# Fitting a minibinder to the helices and exposed strand of an aldolase domain

The binder covers a surface with two parts: an exposed strand that offers backbone hydrogen bonds, and a neighboring patch of helices with hydrophobic side chains and acidic margins. This surface belongs to a 2-deoxy-5-keto-D-gluconate 6-phosphate aldolase domain-containing protein from Hyphomicrobiales. All structures and binding outcomes here are computed, not measured.

Target: MNKTLDLITIGRSSVDLYGSQIGDKTDDMSAARLICRIYEIGIYPDWWKLEPMETDMAWQNACNEVAAHDPHCRGVVVLGLASDEETLGQRLRSAACHPLVKGFAVERTIFGDAARKWLSGQVSDEEAVAIMVGKYSNLCAVWDEARQGAGILDGEKQAK

Starting binder: SRLTEIVRNLLRRFRRFILDSDGDDPATVVVVLEPLDEDGNVFIVVATFSPDSDGDVEFDIFFFYLR

The two are predicted to dock like this:
Amino acid sequence: MNKTLDLITIGRSSVDLYGSQIGDKTDDMSAARLICRIYEIGIYPDWWKLEPMETDMAWQNACNEVAAHDPHCRGVVVLGLASDEETLGQRLRSAACHPLVKGFAVERTIFGDAARKWLSGQVSDEEAVAIMVGKYSNLCAVWDEARQGAGILDGEKQAK
Amino acid sequence: SRLTEIVRNLLRRFRRFILDSDGDDPATVVVVLEPLDEDGNVFIVVATFSPDSDGDVEFDIFFFYLR
């Protein structure tokens, strides 16, 4: 059964910010200013996908900017950009403390080693699948624990 | 599991992309939107495959977890 690659949806829109190219990276307002500029040119995405921020203030400023401009925005997704799983976990824990950040997207930085081993024949298809699924499941657990620890339990099983 | 099957299918499609690519193809984006269980968890899997400047294929899989 071949289900996955025949579905291309255009019905969702999102903006990926590689956030610091315009602003000062040490500034807690860099992402918020970029978000504001995107709204000023008339782009209102359903989802914002943002790089991990270094401070809670930066997260709060970005989230406030989204909420101020678009009460219909579905939320923010944190991009799981990290060189190792421990650093990624810390970044997810920080992002999970902010209610508008609804979840994460993990990238090849964590899965890339399994993929390289798979492409080079060092692991079988099933071994590669198991490694990727296992790492993903662990990150979901980290996220859920951090949300609960931060007290974000609004009908949120829905912490969506 | 459903997640396992999704990942297996993505790897299979990635292998086909490698076989079909001649290095000039634009990046391929595959978006899969699948509810995984009745607890309301939604997994969205986005895979991108693109050639780099050396002619090798860059391989990215994004797994989303939205609550």

The 67-residue binder lays its helix on the target's helices and pairs its third strand with the exposed strand. Residues numbered above 67 are the target's; lower numbers are the binder's unless marked otherwise. Each variant is made from, and compared with, the best design so far, called the reference.

## The helix and the pairing strand

The first variant changes leucine 3 to phenylalanine, valine 31 to threonine and leucine 33 to isoleucine. Leu3 rests on the target's Val133 and Tyr136, while the others make little or no contact. Predicted binding is essentially unchanged, and the starting design remains the reference. Phe3 keeps both partners, suggesting room for a ring but no reward for it.

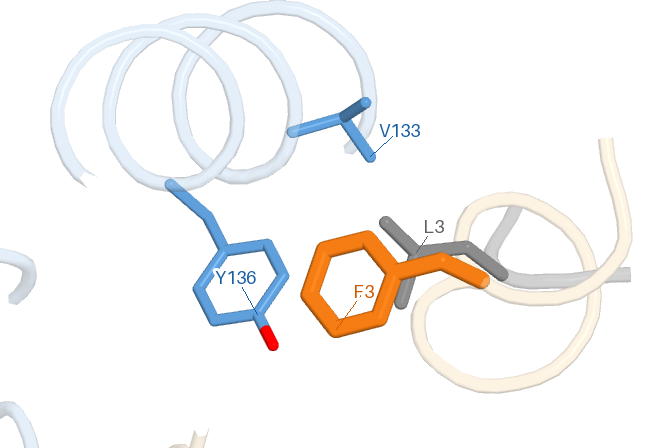
Leucine 3 to phenylalanine, with the old side chain gray, the new one orange, and target Val133 and Tyr136 blue. Only one of the repeated predictions is pictured each time, with dashes for its possible hydrogen bonds; some don't hold up in repeat predictions, and the text doesn't count them.

Next come arginine 13 to serine, aspartate 60 to arginine and isoleucine 61 to valine. Asp60 lies against the target's Arg108; the other two only graze the surface. The combination is predicted to be harmless but is not kept. Arg60 forms a salt bridge with Glu107 and Val61 meets Phe111, gains perhaps offset by Glu58 losing its bridge to Arg108.

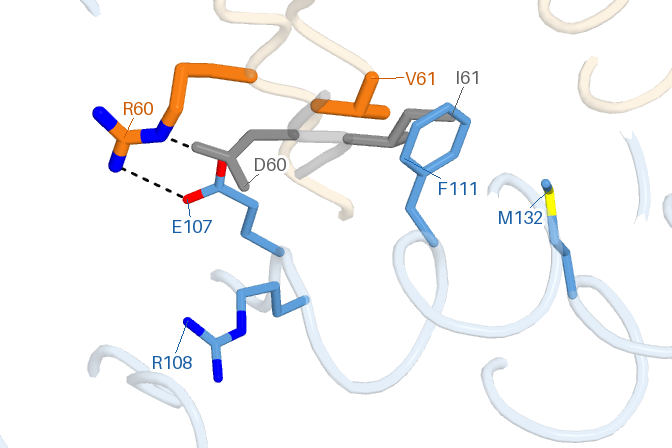
Isoleucine 61 to valine and aspartate 60 to arginine, near target Glu107, Arg108 and Phe111.

Aspartate 60 to arginine returns with phenylalanine 62 to isoleucine and leucine 66 to isoleucine. Phe62 touches Glu107, and Leu66 touches the target's Trp47, Lys102 and Gly103. Predicted binding is improved, and this becomes the reference. The binder shifts: Arg60 bridges to Glu107, Ile62 adds Ala105, Ile66 keeps only target Trp47, and Phe59 and Ile61 settle onto Phe111. The reseated strand may explain the gain, though no single change can claim it.

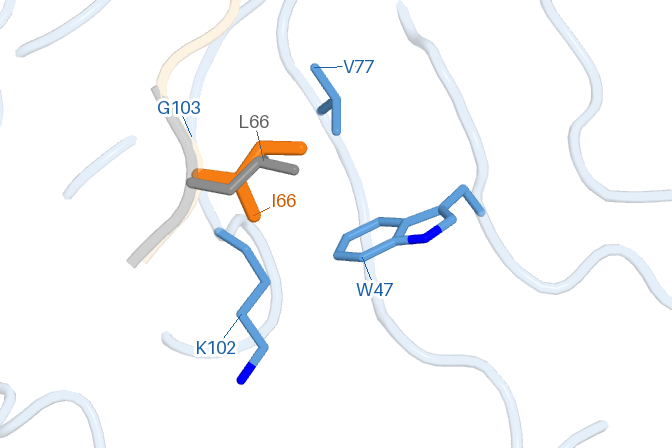
Leucine 66 to isoleucine, among target Trp47, Val77, Lys102 and Gly103.

## Around the target's Tyr136

One variant combines leucine 3 to phenylalanine, phenylalanine 59 to histidine, arginine 60 to lysine and tyrosine 65 to phenylalanine. Phe59 contacts Phe111 and Trp118. Tyr65 nestles among Phe104, Tyr136, Cys140 and Trp143 and hydrogen-bonds to Asp144. Predicted binding is reduced, and the binder cannot be placed reliably. Losing the hydroxyl that suits Asp144 is one plausible cause.

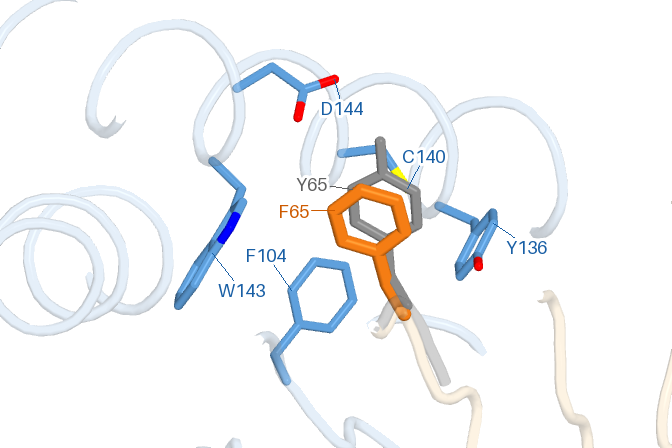
Tyrosine 65 to phenylalanine, with target Phe104, Tyr136, Trp143 and Asp144.

Tyrosine 65 to phenylalanine now accompanies leucine 3 to glycine, isoleucine 62 to proline and isoleucine 66 to phenylalanine. All four old residues touch the target, Ile62 at Ala105 and Glu107. The calculation strongly disfavors this variant and yields no trustworthy placement. Beyond the missing hydroxyl, glycine may loosen the helix, and proline, lacking a backbone NH, may disrupt the strand.

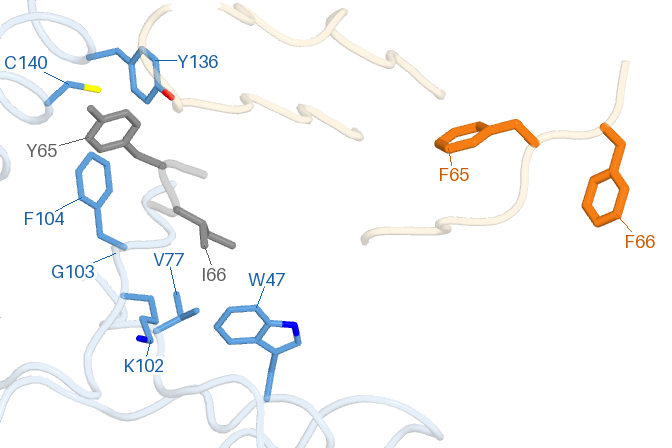
Tyrosine 65 to phenylalanine and isoleucine 66 to phenylalanine, overlaid on the earlier design's pose near target Trp47, Phe104 and Tyr136.

The next changes are valine 7 to methionine, phenylalanine 43 to isoleucine and phenylalanine 64 to tyrosine. Val7 touches Val129, Met132 and Val133, Phe43 touches Tyr136, and the Phe64 ring sits on Ala105. This variant comes out ahead in the prediction and becomes the reference. Met7 trades Val129 for Tyr136, Ile43 keeps its partner, and Tyr64 hydrogen-bonds to the target's Lys49. Methionine's reach and the new hydroxyl may both contribute.

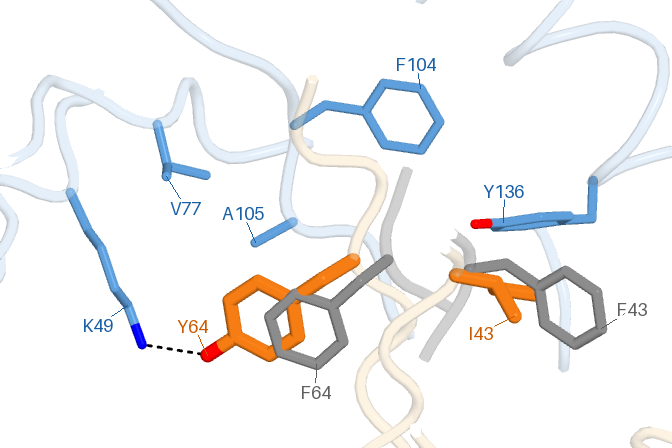
Phenylalanine 64 to tyrosine and phenylalanine 43 to isoleucine, with target Lys49, Ala105 and Tyr136.

## The two ends of the pairing strand

Glutamate 34 to arginine is joined by isoleucine 61 to valine and arginine 67 to glutamine. Glu34 has no lasting target partner, Ile61 touches Phe111, and Arg67 forms a salt bridge with Asp144. Predicted binding is about the same, so the reference stands. Val61 retains Phe111, while Gln67 hydrogen-bonds to Trp143 and Asp144, possibly compensating for the bridge.

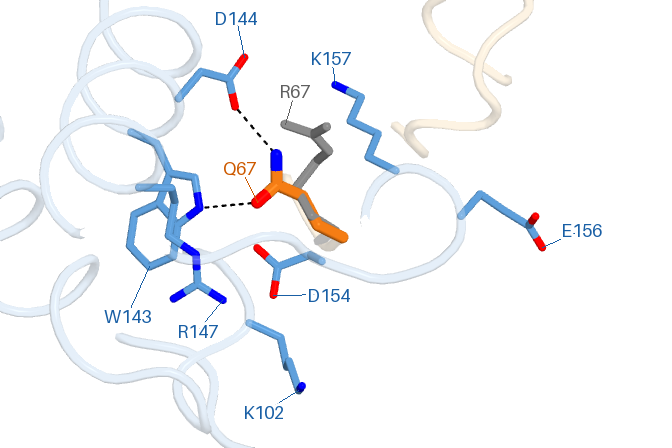
Arginine 67 to glutamine, near target Lys102, Trp143, Asp144 and Asp154.

Another variant changes arginine 2 to lysine, aspartate 20 to glutamate, phenylalanine 59 to tyrosine and isoleucine 61 to valine. The first two lie outside the interface; Phe59 and Ile61 both lean on Phe111. Predicted binding is greatly improved, and all four changes enter the reference. Tyr59 adds Ala115 and Leu10 joins the cluster on Phe111, although Arg67 loses its salt bridge. Since Val61 has appeared twice without a gain, Tyr59 is a plausible contributor, but it is never tested alone.

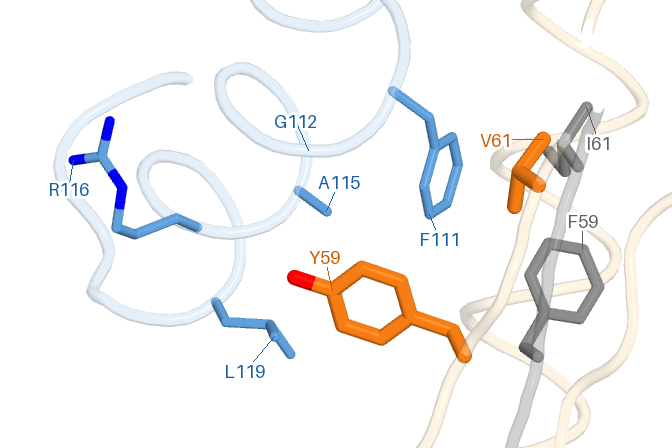
Phenylalanine 59 to tyrosine and isoleucine 61 to valine, beside target Phe111, Ala115 and Leu119.

Valine 30 to threonine and valine 42 to arginine come with arginine 67 to glutamine. Val30 has no regular target contact, Val42 brushes Tyr136, and Arg67 rests on Asp154. The set is predicted to be harmful. Gln67 again bonds to Trp143 and Asp144, but Leu36 leaves Tyr136. Replacing two strand-favoring valines with polar residues may unsettle the binder's own sheet.

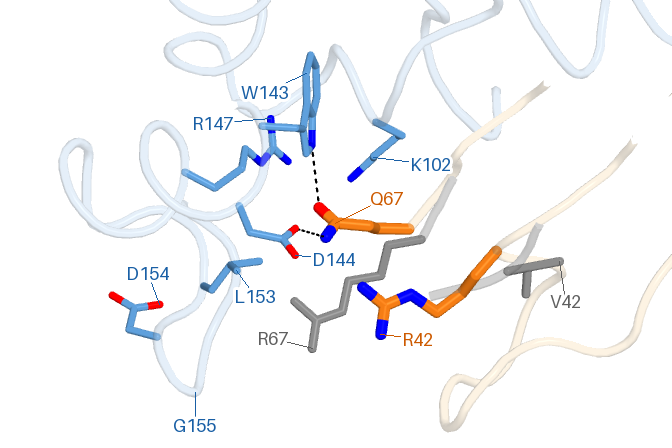
Arginine 67 to glutamine and valine 42 to arginine, with target Trp143, Asp144 and Asp154.

## The helical patch and the binder's supporting sheet

Here the changes are leucine 3 to isoleucine, phenylalanine 14 to leucine, isoleucine 43 to threonine and aspartate 56 to arginine. Phe14 spans Phe111, Trp118 and Leu119, Leu3 and Ile43 share Tyr136, and Asp56 is off the interface. Predicted binding is sharply reduced. Ile3 keeps its contacts and Thr43 adds a hydrogen bond to Tyr136, but Leu14 reaches only Trp118. Poorer coverage of the hydrophobic patch is a likely cost.

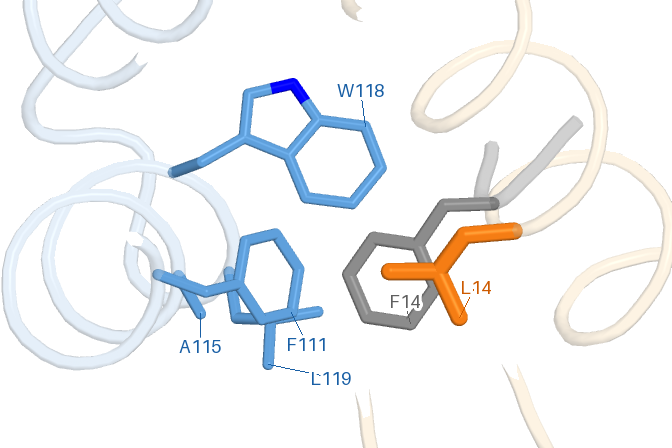
Phenylalanine 14 to leucine, facing target Phe111, Trp118 and Leu119.

Glutamate 34 to arginine, valine 42 to arginine and arginine 67 to glutamine now appear together. Of the old residues, only Arg67 engages the target appreciably. The variant falls far behind in the prediction. Gln67 makes its familiar hydrogen bonds, and Leu36 again loses Tyr136. Arg42 is suspect, because the other two changes were tolerated together on an earlier reference.

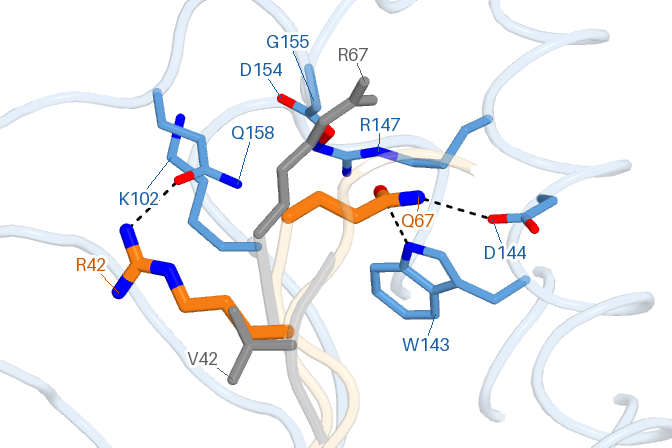
Arginine 67 to glutamine and valine 42 to arginine, with target Lys102, Trp143 and Asp144.

Arginine 13 to leucine, valine 30 to threonine and glutamate 34 to arginine alter residues without consistent target contacts. The calculation disfavors them. The new side chains find no partners either, yet Phe14 loses Leu119, Tyr59 loses Ala115 and Leu36 loses Tyr136, while Met7 and Leu11 gain Val129. The effect appears indirect.

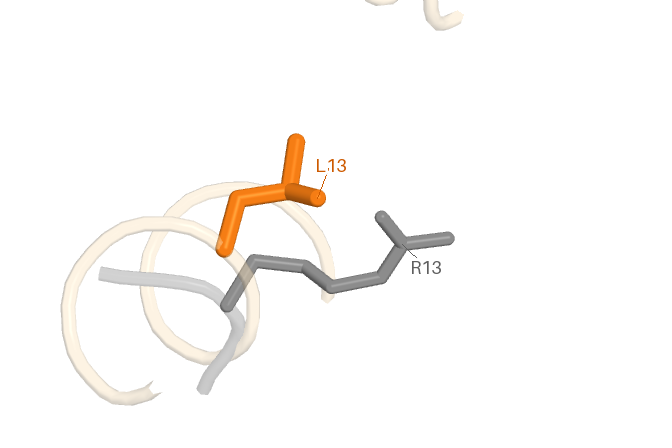
Arginine 13 to leucine, with no target residue near enough to draw.

## Glu107 and the hydrophobic contacts

The next variant changes glycine 40 to phenylalanine, valine 42 to leucine, arginine 60 to lysine and isoleucine 66 to leucine. Gly40 and Val42 make little or no contact, Arg60 bridges to Glu107, and Ile66 touches the target's Trp47 and Lys102. Predicted binding is reduced. Phe40 reaches Gln158 and Leu66 adds Val77 and Gly103, but Lys60 forms no salt bridge despite its charge. That loss may outweigh the extra packing.

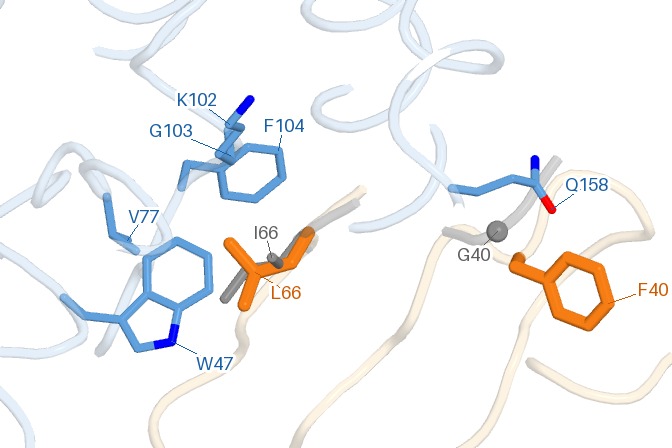
Isoleucine 66 to leucine and glycine 40 to phenylalanine, with target Trp47, Val77 and Gln158.

Four changes restore starting residues: lysine 2 to arginine, methionine 7 to valine, arginine 60 to aspartate and valine 61 to isoleucine. Lys2 has no partner, Met7 covers Met132, Val133 and Tyr136, and Arg60 and Val61 hold Glu107 and Phe111. Together the changes are predicted to be very harmful. Asp60 puts negative charge beside Glu107, Val7 misses Tyr136, and Ile61 only skims Phe111. Repulsion and looser packing probably combine.

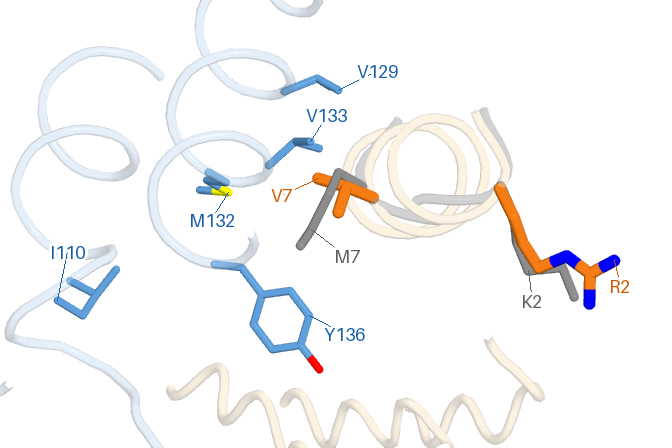
Methionine 7 to valine and lysine 2 to arginine, with target Val129, Met132, Val133 and Tyr136.

Leucine 3 to threonine, at the contact with Val133 and Tyr136, accompanies valine 42 to arginine and arginine 67 to glutamine. This variant comes out behind in the prediction. Thr3 retains both partners, while Arg42 has none. Every variant carrying Arg42 loses the contact between Leu36 and Tyr136, but so do several without it, so the cause remains uncertain.

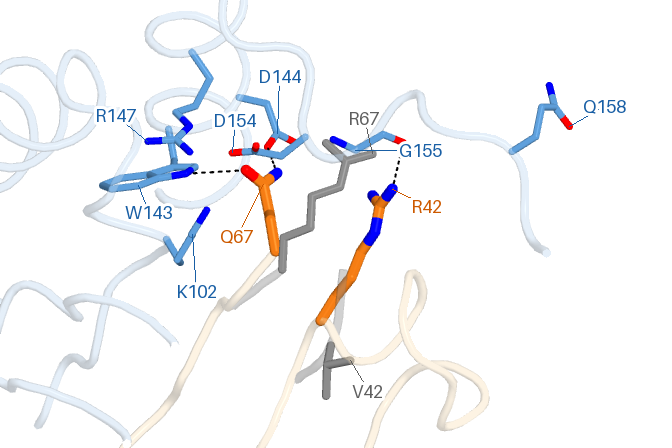
Arginine 67 to glutamine and valine 42 to arginine, shown with target Trp143, Asp144 and Asp154.

Along the helix come methionine 7 to alanine, phenylalanine 14 to histidine and isoleucine 18 to methionine. Met7 lies on Met132, Val133 and Tyr136, while Phe14 and Ile18 share Trp118. Predicted binding is greatly reduced. Ala7 keeps only Met132, His14 loses Leu119, and Met18 moves from Trp118 to Leu119. The smaller residue at 7 and more polar ring at 14 probably cover this greasy surface poorly.

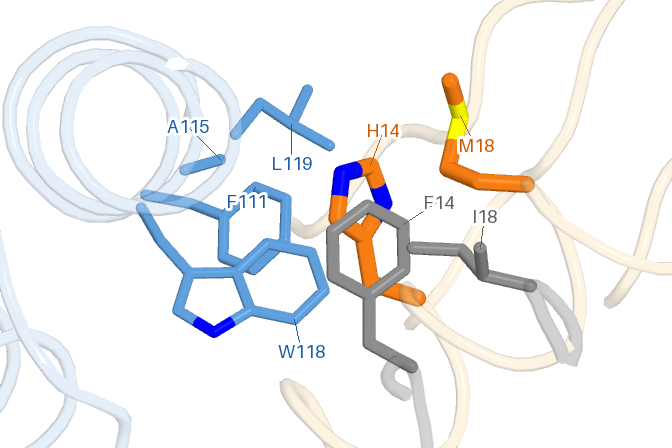
Phenylalanine 14 to histidine and isoleucine 18 to methionine, beside target Phe111, Trp118 and Leu119.

Proline 26 to asparagine, glutamate 34 to arginine and aspartate 56 to arginine all affect residues outside the interface. They are strongly disfavored by the calculation. None gains a stable contact; elsewhere, Arg67 regains its bridge to Asp144 and Leu36 loses Tyr136. These contacts do not explain so large a drop.

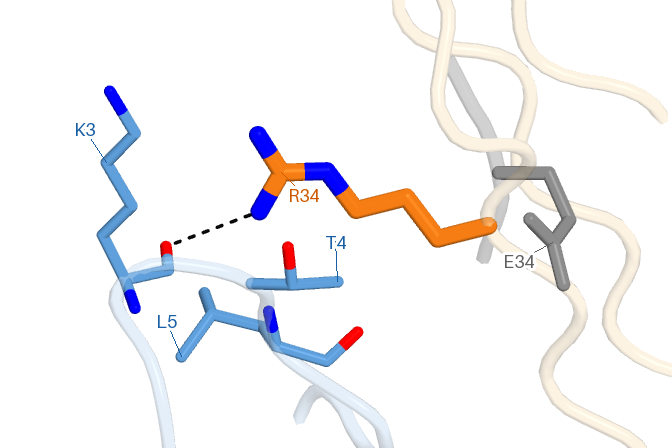
Glutamate 34 to arginine, with target Lys3, Thr4 and Leu5.

## The whole interface

The best design is the variant that introduced Lys2, Glu20, Tyr59 and Val61, carrying forward Met7, Ile43, Arg60, Ile62, Tyr64 and Ile66. Its predicted binding is far better than the starting binder's, and its interface is modelled with confidence.

Best design: SKLTEIMRNLLRRFRRFILESDGDDPATVVVVLEPLDEDGNVIIVVATFSPDSDGDVEYRVIFYYIR

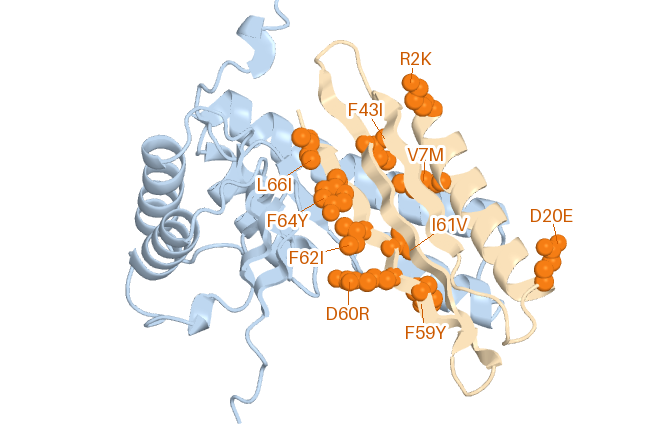
The final complex, with the target pale blue, the binder pale orange and side chains that differ from the start as orange spheres.

The predictions favor broad hydrophobic coverage of the target's helices. Leu3, Met7, Leu36 and Ile43 gather around Tyr136; Leu10, Phe14, Tyr59 and Val61 cover Phe111; and Leu11 and Ile18 join Phe14 on Trp118. A long side chain at 7 and a nonpolar ring at 14 appear to suit this patch. Arginines at 8, 15 and 60 pair with the acidic Glu126, Asp125 and Glu107.

Along the strand, they favor backbone pairing through positions 63, 65 and 67, hydrophobic side chains at 62, 63 and 66, and tyrosines at 64 and 65 that hydrogen-bond to the target's Lys49 and Asp144. A salt bridge from 67 seems dispensable.

Because the changes come in groups, individual warnings are inferences. The predictions argue against proline in the pairing strand, negative charge at 60, removing the Tyr65 hydroxyl, smaller side chains at 7 and 14, and arginine at 42. They also favor caution outside the interface, where changes can reduce predicted binding without touching the target.